# Editing a minibinder against an AlwI family type II restriction endonuclease from Streptococcus alactolyticus

Target sequence: MPISTAGGGKSDIIGDYGKFNIGIEVTLSTGQKQFEMEGEPVSRHIGEMQVEKPTFGIFIADSLNETVINHFYTLSHQKSKIYNGTVDIIPMDTRTFIEFFKQATCKNIEPEELYSIHEHSILVSKQMLIEDKTEEDWHNSVIQKVFEIVG

Starting binder: MKESLLIIMVIFAFNPPKTLEEAKEPLGKFVKKNSDFKEAREAIEELFKKKNINSKEDLADVMEELLDIIEKE

In silico complex, binder last:
């Protein structure tokens, strides 16, 4: 599974799985700066990529800012005409990512299993919106799905 | 150095190298774009030599050591 870095900003990592891409952002920024300098820009990058080829994102931060989680939750159920659909970016803190990685190295995860995380995210986002739930409920459900594919 | 190590862990998570030689290309490309990575790259190359990486399981051990380094900092 090839990995490349895109130009434009540091930490832009692109995984090409053939039928889809995963865009990955890694940051140590916190607070409102995390949203303005990293979260909002990564949303535009994922949106631009998905116009050409199915794409979803993973946002990895040492401490996730709630405004960033809410922003990604909103995007996952709000269609964009510019990006031809919803934009889906899965937030993870570094400890969650490292735990996922440790379990994933012991398995042969198929690209379709990775994509199923995205499919679950979109489905649950719409369901949580209908049920008047929060971004935290969406986030917890998506992280649970992440660990189900390695478990 | 913490951020650099995390980024390298992400790169390896999504394209696990089986050998040090397989690890060098992604690290080299990334260092060209992010010159601040030199110290982190050297630390990781040292760790790869020390661990004699031959499998995905060996890579997991390397990543646990990287986690320990990150948590101490």
């Amino acid at each position: 599974m090839p990995i490349s870095t895109a130009g434009g900003g540091k930490s832009d990592i692109i995984g090409d799985y053939g039928k889809f891409n995963i865009g990955i952002e890694v940051t140590l920024s916190t607070g409102q700066k995390q949203f303005e300098m990293e979260g909002e820009p990564v949303s535009r990058h994922i949106g631009e990529m998905q116009v050409e080829k199915p794409t979803f994102g993973i946002f990895i931060a040492d401490s996730l800012n709630e405004t960033v989680i809410n922003h990604f939750y909103t995007l996952s159920h709000q269609k964009s005409k510019i990006y031809n659909g919803t934009v889906d970016i899965i937030p993870m803190d570094t400890r969650t990512f490292i735990e996922f990685f440790k379990q994933a190295t012991c398995k042969n995860i198929e690209p379709e299993e990775l994509y199923s995380i995205h499919e679950h995210s979109i489905l649950v986002s719409k369901q949580m919106l209908i049920e008047d739930k929060t971004e935290e409920d969406w986030h917890n459900s998506v992280i649970q799905k992440v660990f189900e594919i390695v478990g | 150095m913490k951020e650099s190590l995390l980024i390298i862990m992400v790169i390896f998570a999504f394209n696990p190298p089986k050998t040090l030689e397989e690890a060098k290309e992604p690290l080299g490309k990334f260092v060209k774009k992010n010159s601040d990575f030199k110290e982190a790259r050297e630390a990781i190359e040292e760790l790869f030599k020390k661990k004699n990486i031959n499998s995905k399981e060996d890579l997991a051990d390397v990543m646990e050591e990287l986690l320990d380094i990150i948590e101490k900092e």

The structures and binding effects here are model predictions, so experiments could show something different.

## Design 1: M to Y at position 9, N to L at 15, M to E at 63

With these three edits, the binder is predicted to rank below the template, meaning the best design so far, which for now is the starting sequence. The edits add an aromatic ring to helix 1, a hydrophobic side chain to the following loop and a charge to helix 4. Neither sequence has a reliable bound structure, so contacts cannot explain the drop.

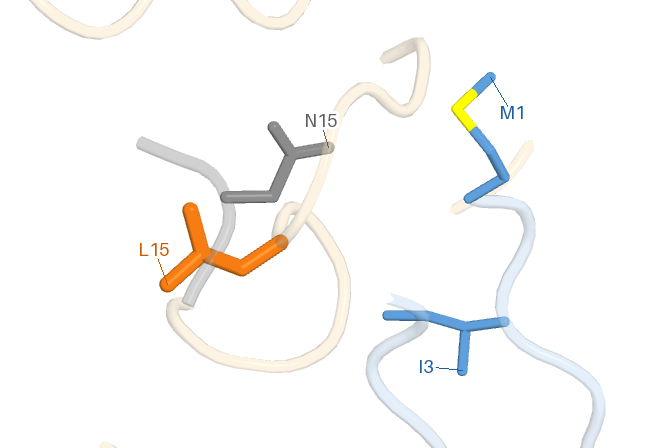
N to L at binder position 15 near target M1 and I3, with the old side chain gray, the new one orange and target residues blue. Throughout, dashed lines are the polar contacts of just the one model drawn; a bond that most other predictions lack is treated as absent in the text.

## Design 2: L to Q at position 6, E to D at 64

This variant is predicted to bind less tightly than the template. Glutamine makes a hydrophobic position in helix 1 polar, while aspartate shortens an acid in helix 4 and is generally a poorer helix former. Either could matter, but the binder's placement is still uncertain.

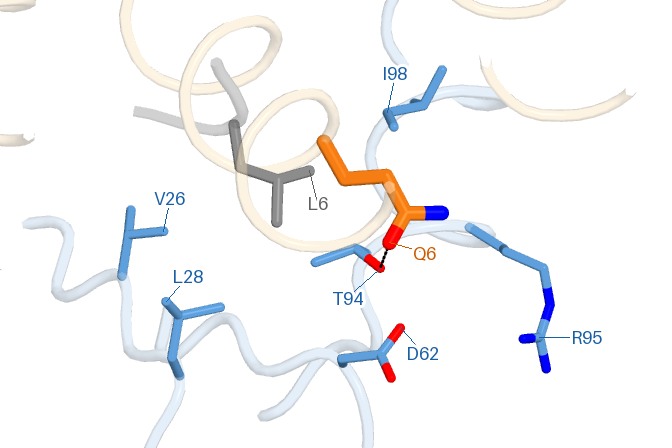
L to Q at binder position 6, with target V26, T94 and I98.

## Design 3: E to P at position 71

The short version for this proline: no predicted change in binding. P71 makes no consistent contact with the target. Proline usually disrupts a helix, but this one sits at the far end of helix 4, where there is probably little to disrupt. The template stays.

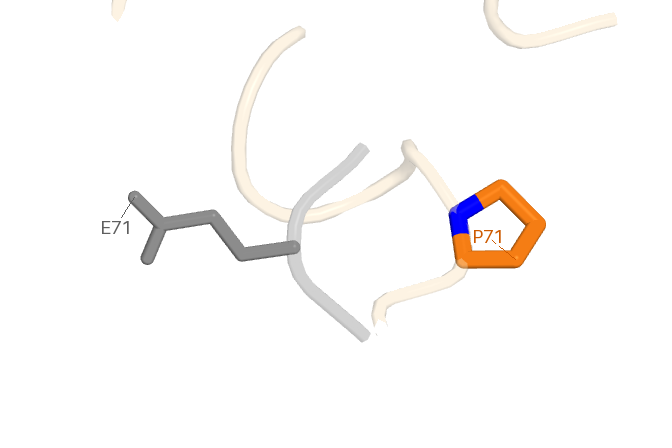
E to P at binder position 71, with the old binder laid onto the new pose and no target residue close enough to draw.

## Design 4: E to R at position 3, L to E at 6

For this pair, the predicted call is weakened binding relative to the template. Both edits fall in helix 1, one reversing a charge and the other introducing one. As in design 2, binder L6 turns polar, which hints that its hydrophobicity is useful, though there is no dependable pose to check this against.

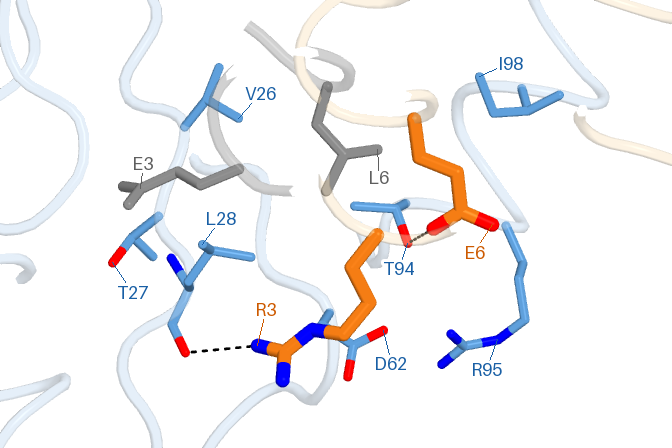
E to R at binder position 3 and L to E at 6, with target V26, L28, T94 and I98.

## Design 5: M to A at position 9, E to P at 71

With both edits, the binder is expected to rank below the template. The proline made little difference alone, so suspicion falls on trimming binder M9, which removes hydrophobic surface from helix 1. That is an inference from the rankings, since the model cannot place this binder with confidence.

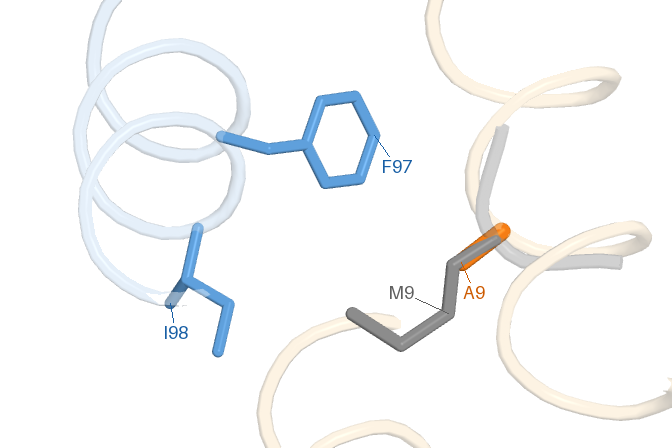
M to A at binder position 9, with target F97 and I98.

## Design 6: K to F at position 2, N to T at 15, K to L at 33

This variant is expected to bind about as tightly as the template. Binder F2 rests against target L28, and binder T15 against target M1, while L33 in helix 2 has no lasting target contact. These contacts bring no predicted gain, and the edits are not kept.

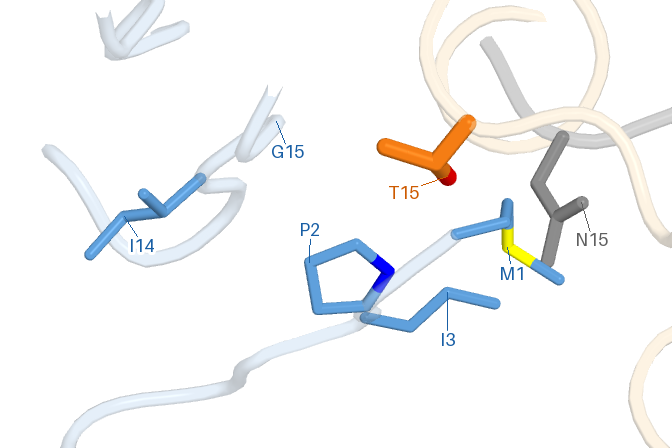
N to T at binder position 15, with target M1, P2 and I3.

## Design 7: I to L at position 7

The short version for this swap: no expected change in binding. Isoleucine and leucine have the same size and similar hydrophobicity, so helix 1 presents much the same chemistry. The bound arrangement remains unresolved, and the template stays.

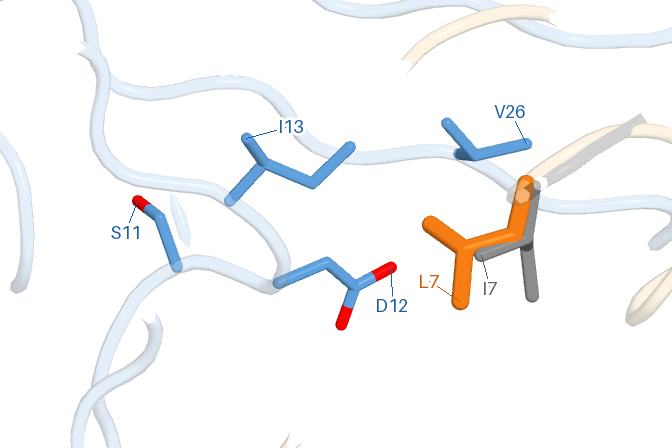
I to L at binder position 7, with target S11, I13 and V26.

## Design 8: E to L at position 3, L to S at 6, F to W at 14

Here the predicted call is weakened binding. All three edits lie in helix 1, and binder L6 again gives way to a polar residue. The lost charge at 3 or the larger ring at 14 could also be responsible, and no trustworthy pose separates them.

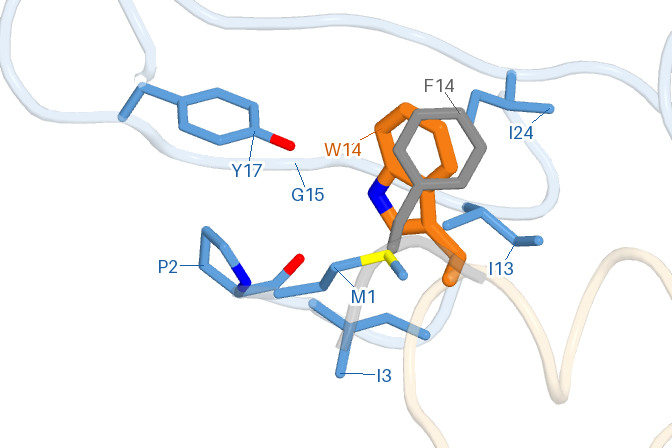
F to W at binder position 14, with target I3, I13, Y17 and I24.

## Design 9: I to K at position 11, L to Y at 67

With these two edits, the binder is predicted to rank far above the template, and it now has a credible pose. Binder Y67, in helix 4, lies against target R95 and I98. Tyrosine suits such a mixed site, since its ring can cover hydrophobic atoms while its hydroxyl tolerates polar surroundings.

Binder K11, in helix 1, only grazes target I3. Replacing a hydrophobic side chain there may discourage competing orientations, but the credit cannot be divided between the edits. Both go into the new template.

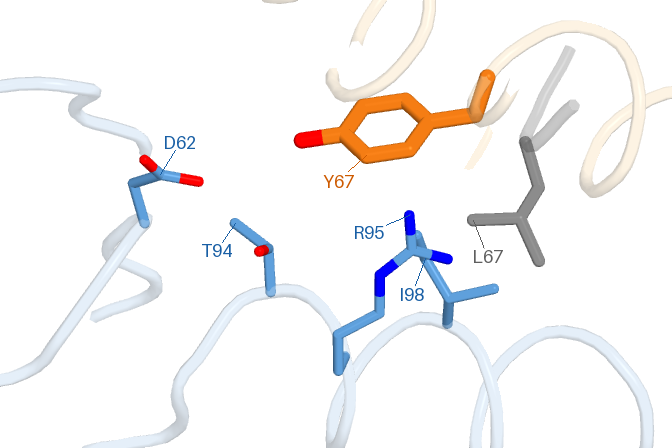
L to Y at binder position 67, with target T94, R95 and I98.

## Design 10: E to L at position 57, A to V at 60, Y to L at 67

This helix 4 variant is predicted to bind less tightly than the template. Binder V60 adds target T105 to the F101 and K102 that alanine touched. However, L57 only brushes target C106, where glutamate packed, and L67 keeps target I98 but loses R95.

Elsewhere, binder L6 loses target F97, binder M9 loses target I98, and binder D61 loses its salt bridge to target K102. Losses on both helices suggest a shift in how the binder sits, though no single edit can be blamed.

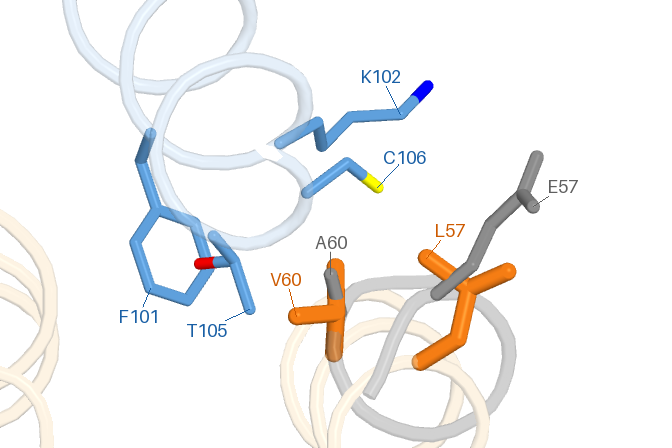
A to V at binder position 60 and E to L at 57, with target F101, K102, T105 and C106.

## Design 11: L to F at position 6, E to D at 57

The short version for this pair: much worse predicted binding. In the template, binder L6 nestles among target V26, T94, F97 and I98, and binder E57 leans on target C106. After the edits, no reliable pose remains. A rigid phenyl ring may crowd a site that fits leucine, although the shorter acid at 57 could contribute too.

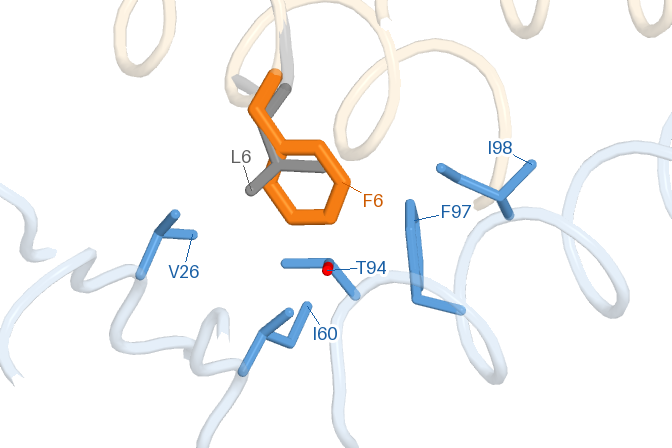
L to F at binder position 6, with target V26, T94, F97 and I98.

## Design 12: E to P at position 57

The predicted call for this edit is unchanged binding. Binder P57 keeps the contact with target C106 and adds T105. Proline is often tolerated near the start of a helix, as here. The glutamate's charge therefore looks dispensable, which makes position 6 the likelier problem in design 11. The template keeps E57.

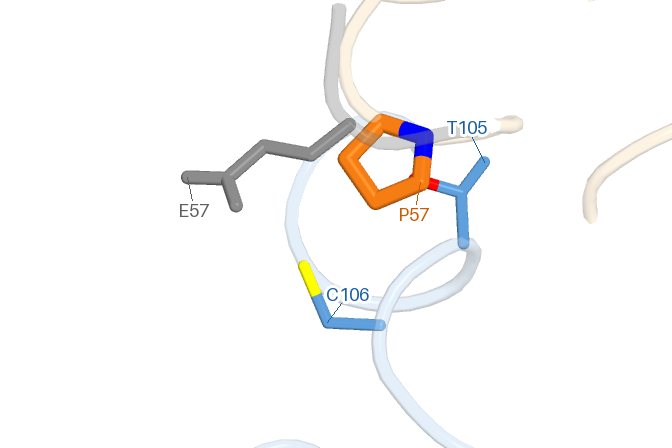
E to P at binder position 57, with target T105 and C106.

## Design 13: A to V at position 60

With this edit alone, the binder is expected to rank above the template. Binder A60 touched target F101 and K102, and valine's two extra methyl groups extend that to T105 and C106, plausibly filling spare room between the helices.

Binder F12 and P16 also gain target T105, and binder F14 gains target I22, while binder N15 loses a hydrogen bond to the backbone of target M1. V60 joins the template. Its predicted benefit here points to the other two edits as the trouble in design 10.

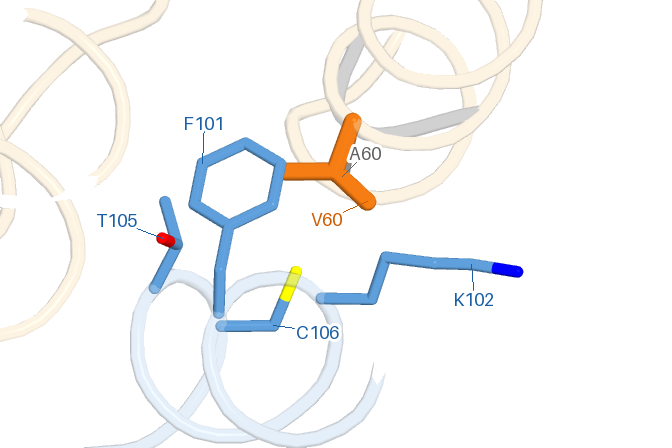
A to V at binder position 60, with target F101, K102, T105 and C106.

## Design 14: N to D at position 15, K to I at 56

This variant is predicted to bind about as tightly as the template. Binder D15 keeps asparagine's contact with target I3, and also packs against target M1 and hydrogen bonds to its backbone. Binder K56 had touched target C106 and hydrogen bonded to the backbone of T105, whereas I56 simply rests on T105.

Binder F12 trades its packing on target T105 for a backbone hydrogen bond. Gains and losses may cancel, and neither edit is kept.

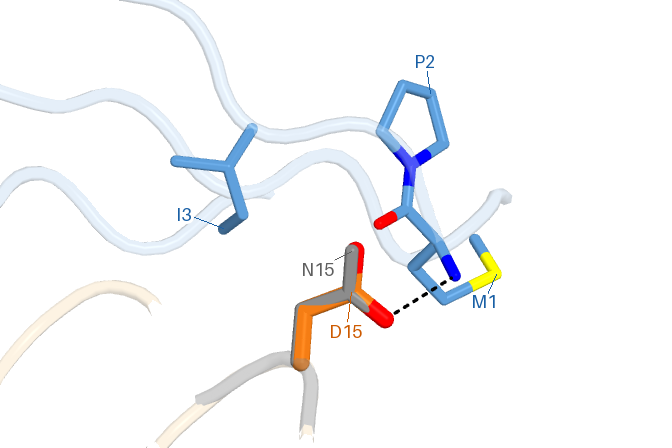
N to D at binder position 15, with target M1, P2 and I3.

## Design 15: F to Y at position 12, F to K at 14, D to E at 61

The short version for these three: much worse predicted binding, with no convincing pose left. In the template, binder F14 sits among target I3, I22, I24, I58, F100 and L114, and its backbone hydrogen bonds to target Y17. Burying lysine's charge in so hydrophobic a pocket would be costly, making it the leading suspect.

The milder edits are not cleared, since binder F12 had packed on target F101 and T105, and binder D61 had paired with target K102.

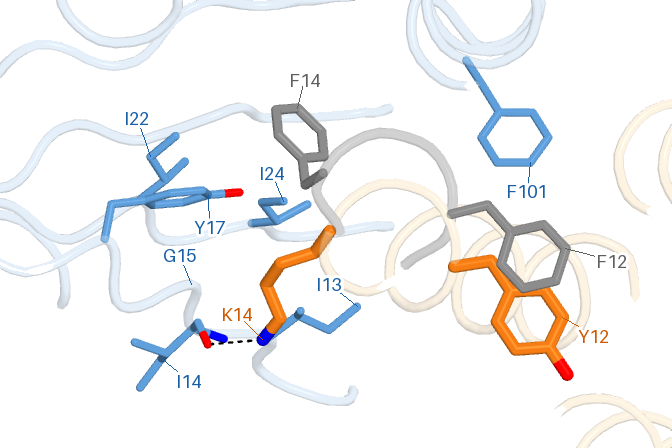
F to K at binder position 14 and F to Y at 12, with target Y17, I22, I24 and F101.

## Design 16: E to K at position 3, T to S at 19, Y to L at 67

The predicted call here is greatly weakened binding. Binder K3 gives up glutamate's hydrogen bond to target S11, keeps L28 and adds V26. Position 19, in a loop, stays clear of the target with either residue. Binder L67 retains target I98 but loses R95.

Binder L6 also loses target F97, and binder F12 loses target F101 and T105. The losses at 6 and 67 echo design 10, which shares the leucine at 67, suggesting that tyrosine helps seat the whole interface.

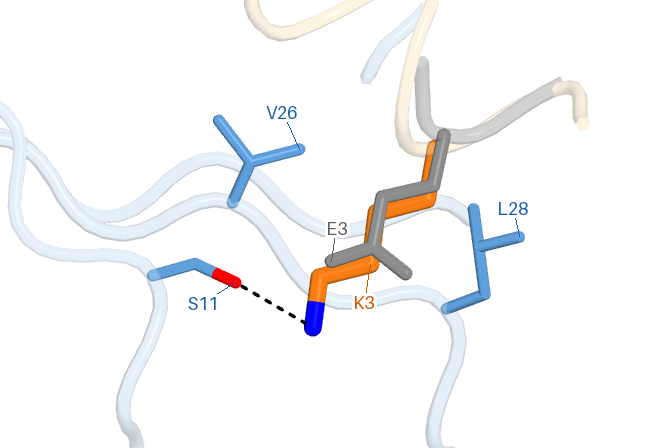
E to K at binder position 3, with target S11, V26 and L28.

## Design 17: D to N at position 61

With this edit, the binder is predicted to rank alongside the template. Binder D61 formed a salt bridge with target K102, which neutral asparagine only skims. The bridge appears to contribute little, as is common for ion pairs that compete with water. The template keeps D61.

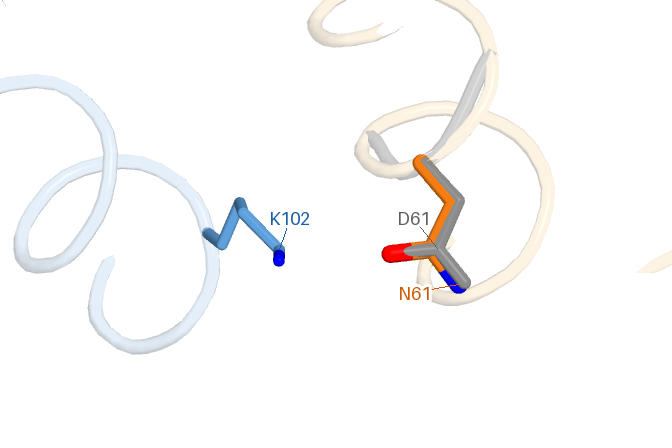
D to N at binder position 61, with target K102.

## Design 18: I to N at position 7

Taken alone, this variant is expected to bind about as tightly as the template. Binder N7 touches target I13 just as isoleucine did, and binder N15 regains its hydrogen bond to the backbone of target M1. Tolerance of a polar residue suggests that position 7 is partly exposed. I7 stays.

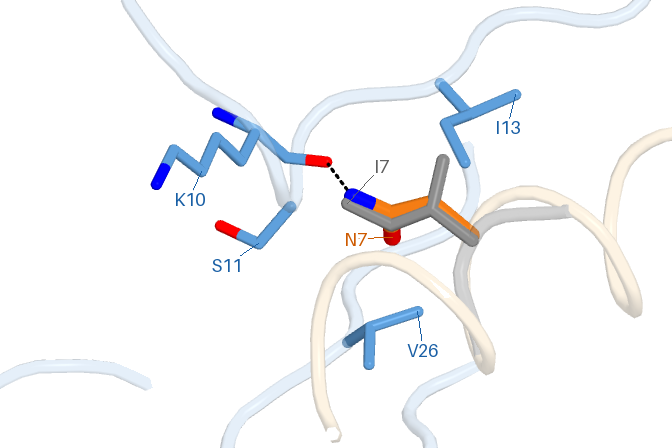
I to N at binder position 7, with target S11, I13 and V26.

## Design 19: E to K at position 3, I to A at 53, K to I at 56

The short version for this trio: better predicted binding. Binder K3 again exchanges the hydrogen bond to target S11 for contact with V26 alongside L28, probably through lysine's hydrocarbon stretch. Binder I56 drops the hydrogen bond to the backbone of target T105 and packs on both T105 and C106. Loop position 53 has no steady contact before or after, and binder F12 loses target T105.

Closer nonpolar packing at both ends of the interface could explain the gain, but no edit is isolated. K3 also appeared in design 16, where losing Y67 may have masked any benefit, and I56 brought no net gain in design 14. All three edits are kept.

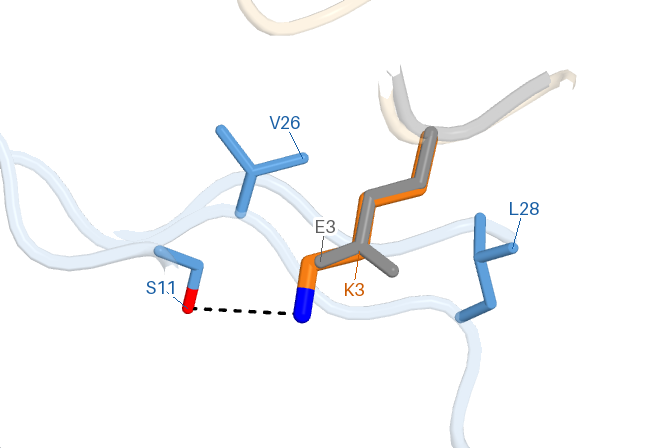
E to K at binder position 3, with target S11, V26 and L28.

## The resulting binder

Design 19 is the best overall, predicted to bind far better than the start and with a confidently modelled interface. It carries K3, K11, A53, I56, V60 and Y67.

Final binder: MKKSLLIIMVKFAFNPPKTLEEAKEPLGKFVKKNSDFKEAREAIEELFKKKNANSIEDLVDVMEELYDIIEKE

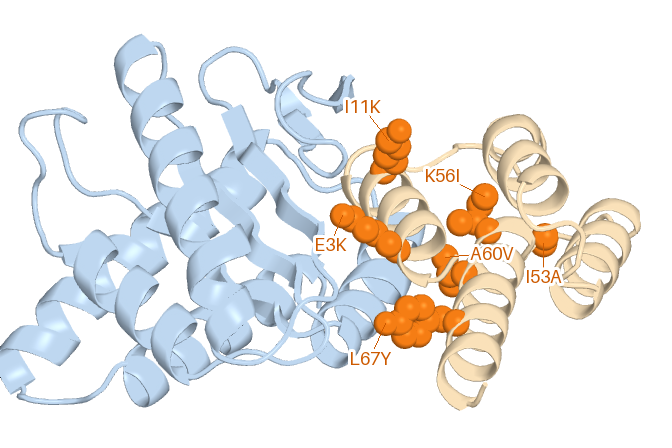
The whole final complex, with the target pale blue, the binder pale orange and side chains that differ from the start as orange spheres.

## What this target wants from a binder

The predictions favor a largely hydrophobic face built from helices 1 and 4. On helix 1, they favor leucine at 6 against target V26, T94, F97 and I98, and phenylalanine at 14 in the pocket of target I22, I24, I58, F100 and L114. Nonpolar binder M9, V10, F12 and A13 together cover target I13, I24, F97, I98 and F101.

On helix 4, the clearest preference is valine over alanine at 60, against target F101, K102, T105 and C106. Tyrosine at 67, over target I98, is favored along with lysine at 11, and K3 and I56 are favored in combination with A53.

Polar contacts appear secondary. Binder K2 pairs with target D62 and binder E64 with target K102, but neither bridge was tested alone, and positions 7, 57 and 61 each accept a change of chemistry. Binder E71 sits near the like-charged target D62, a possible liability.

The predictions argue against polar or bulkier residues at 6, lysine at 14, alanine or tyrosine at 9, and a return to leucine at 67, with the caveat that each was tried only alongside other edits.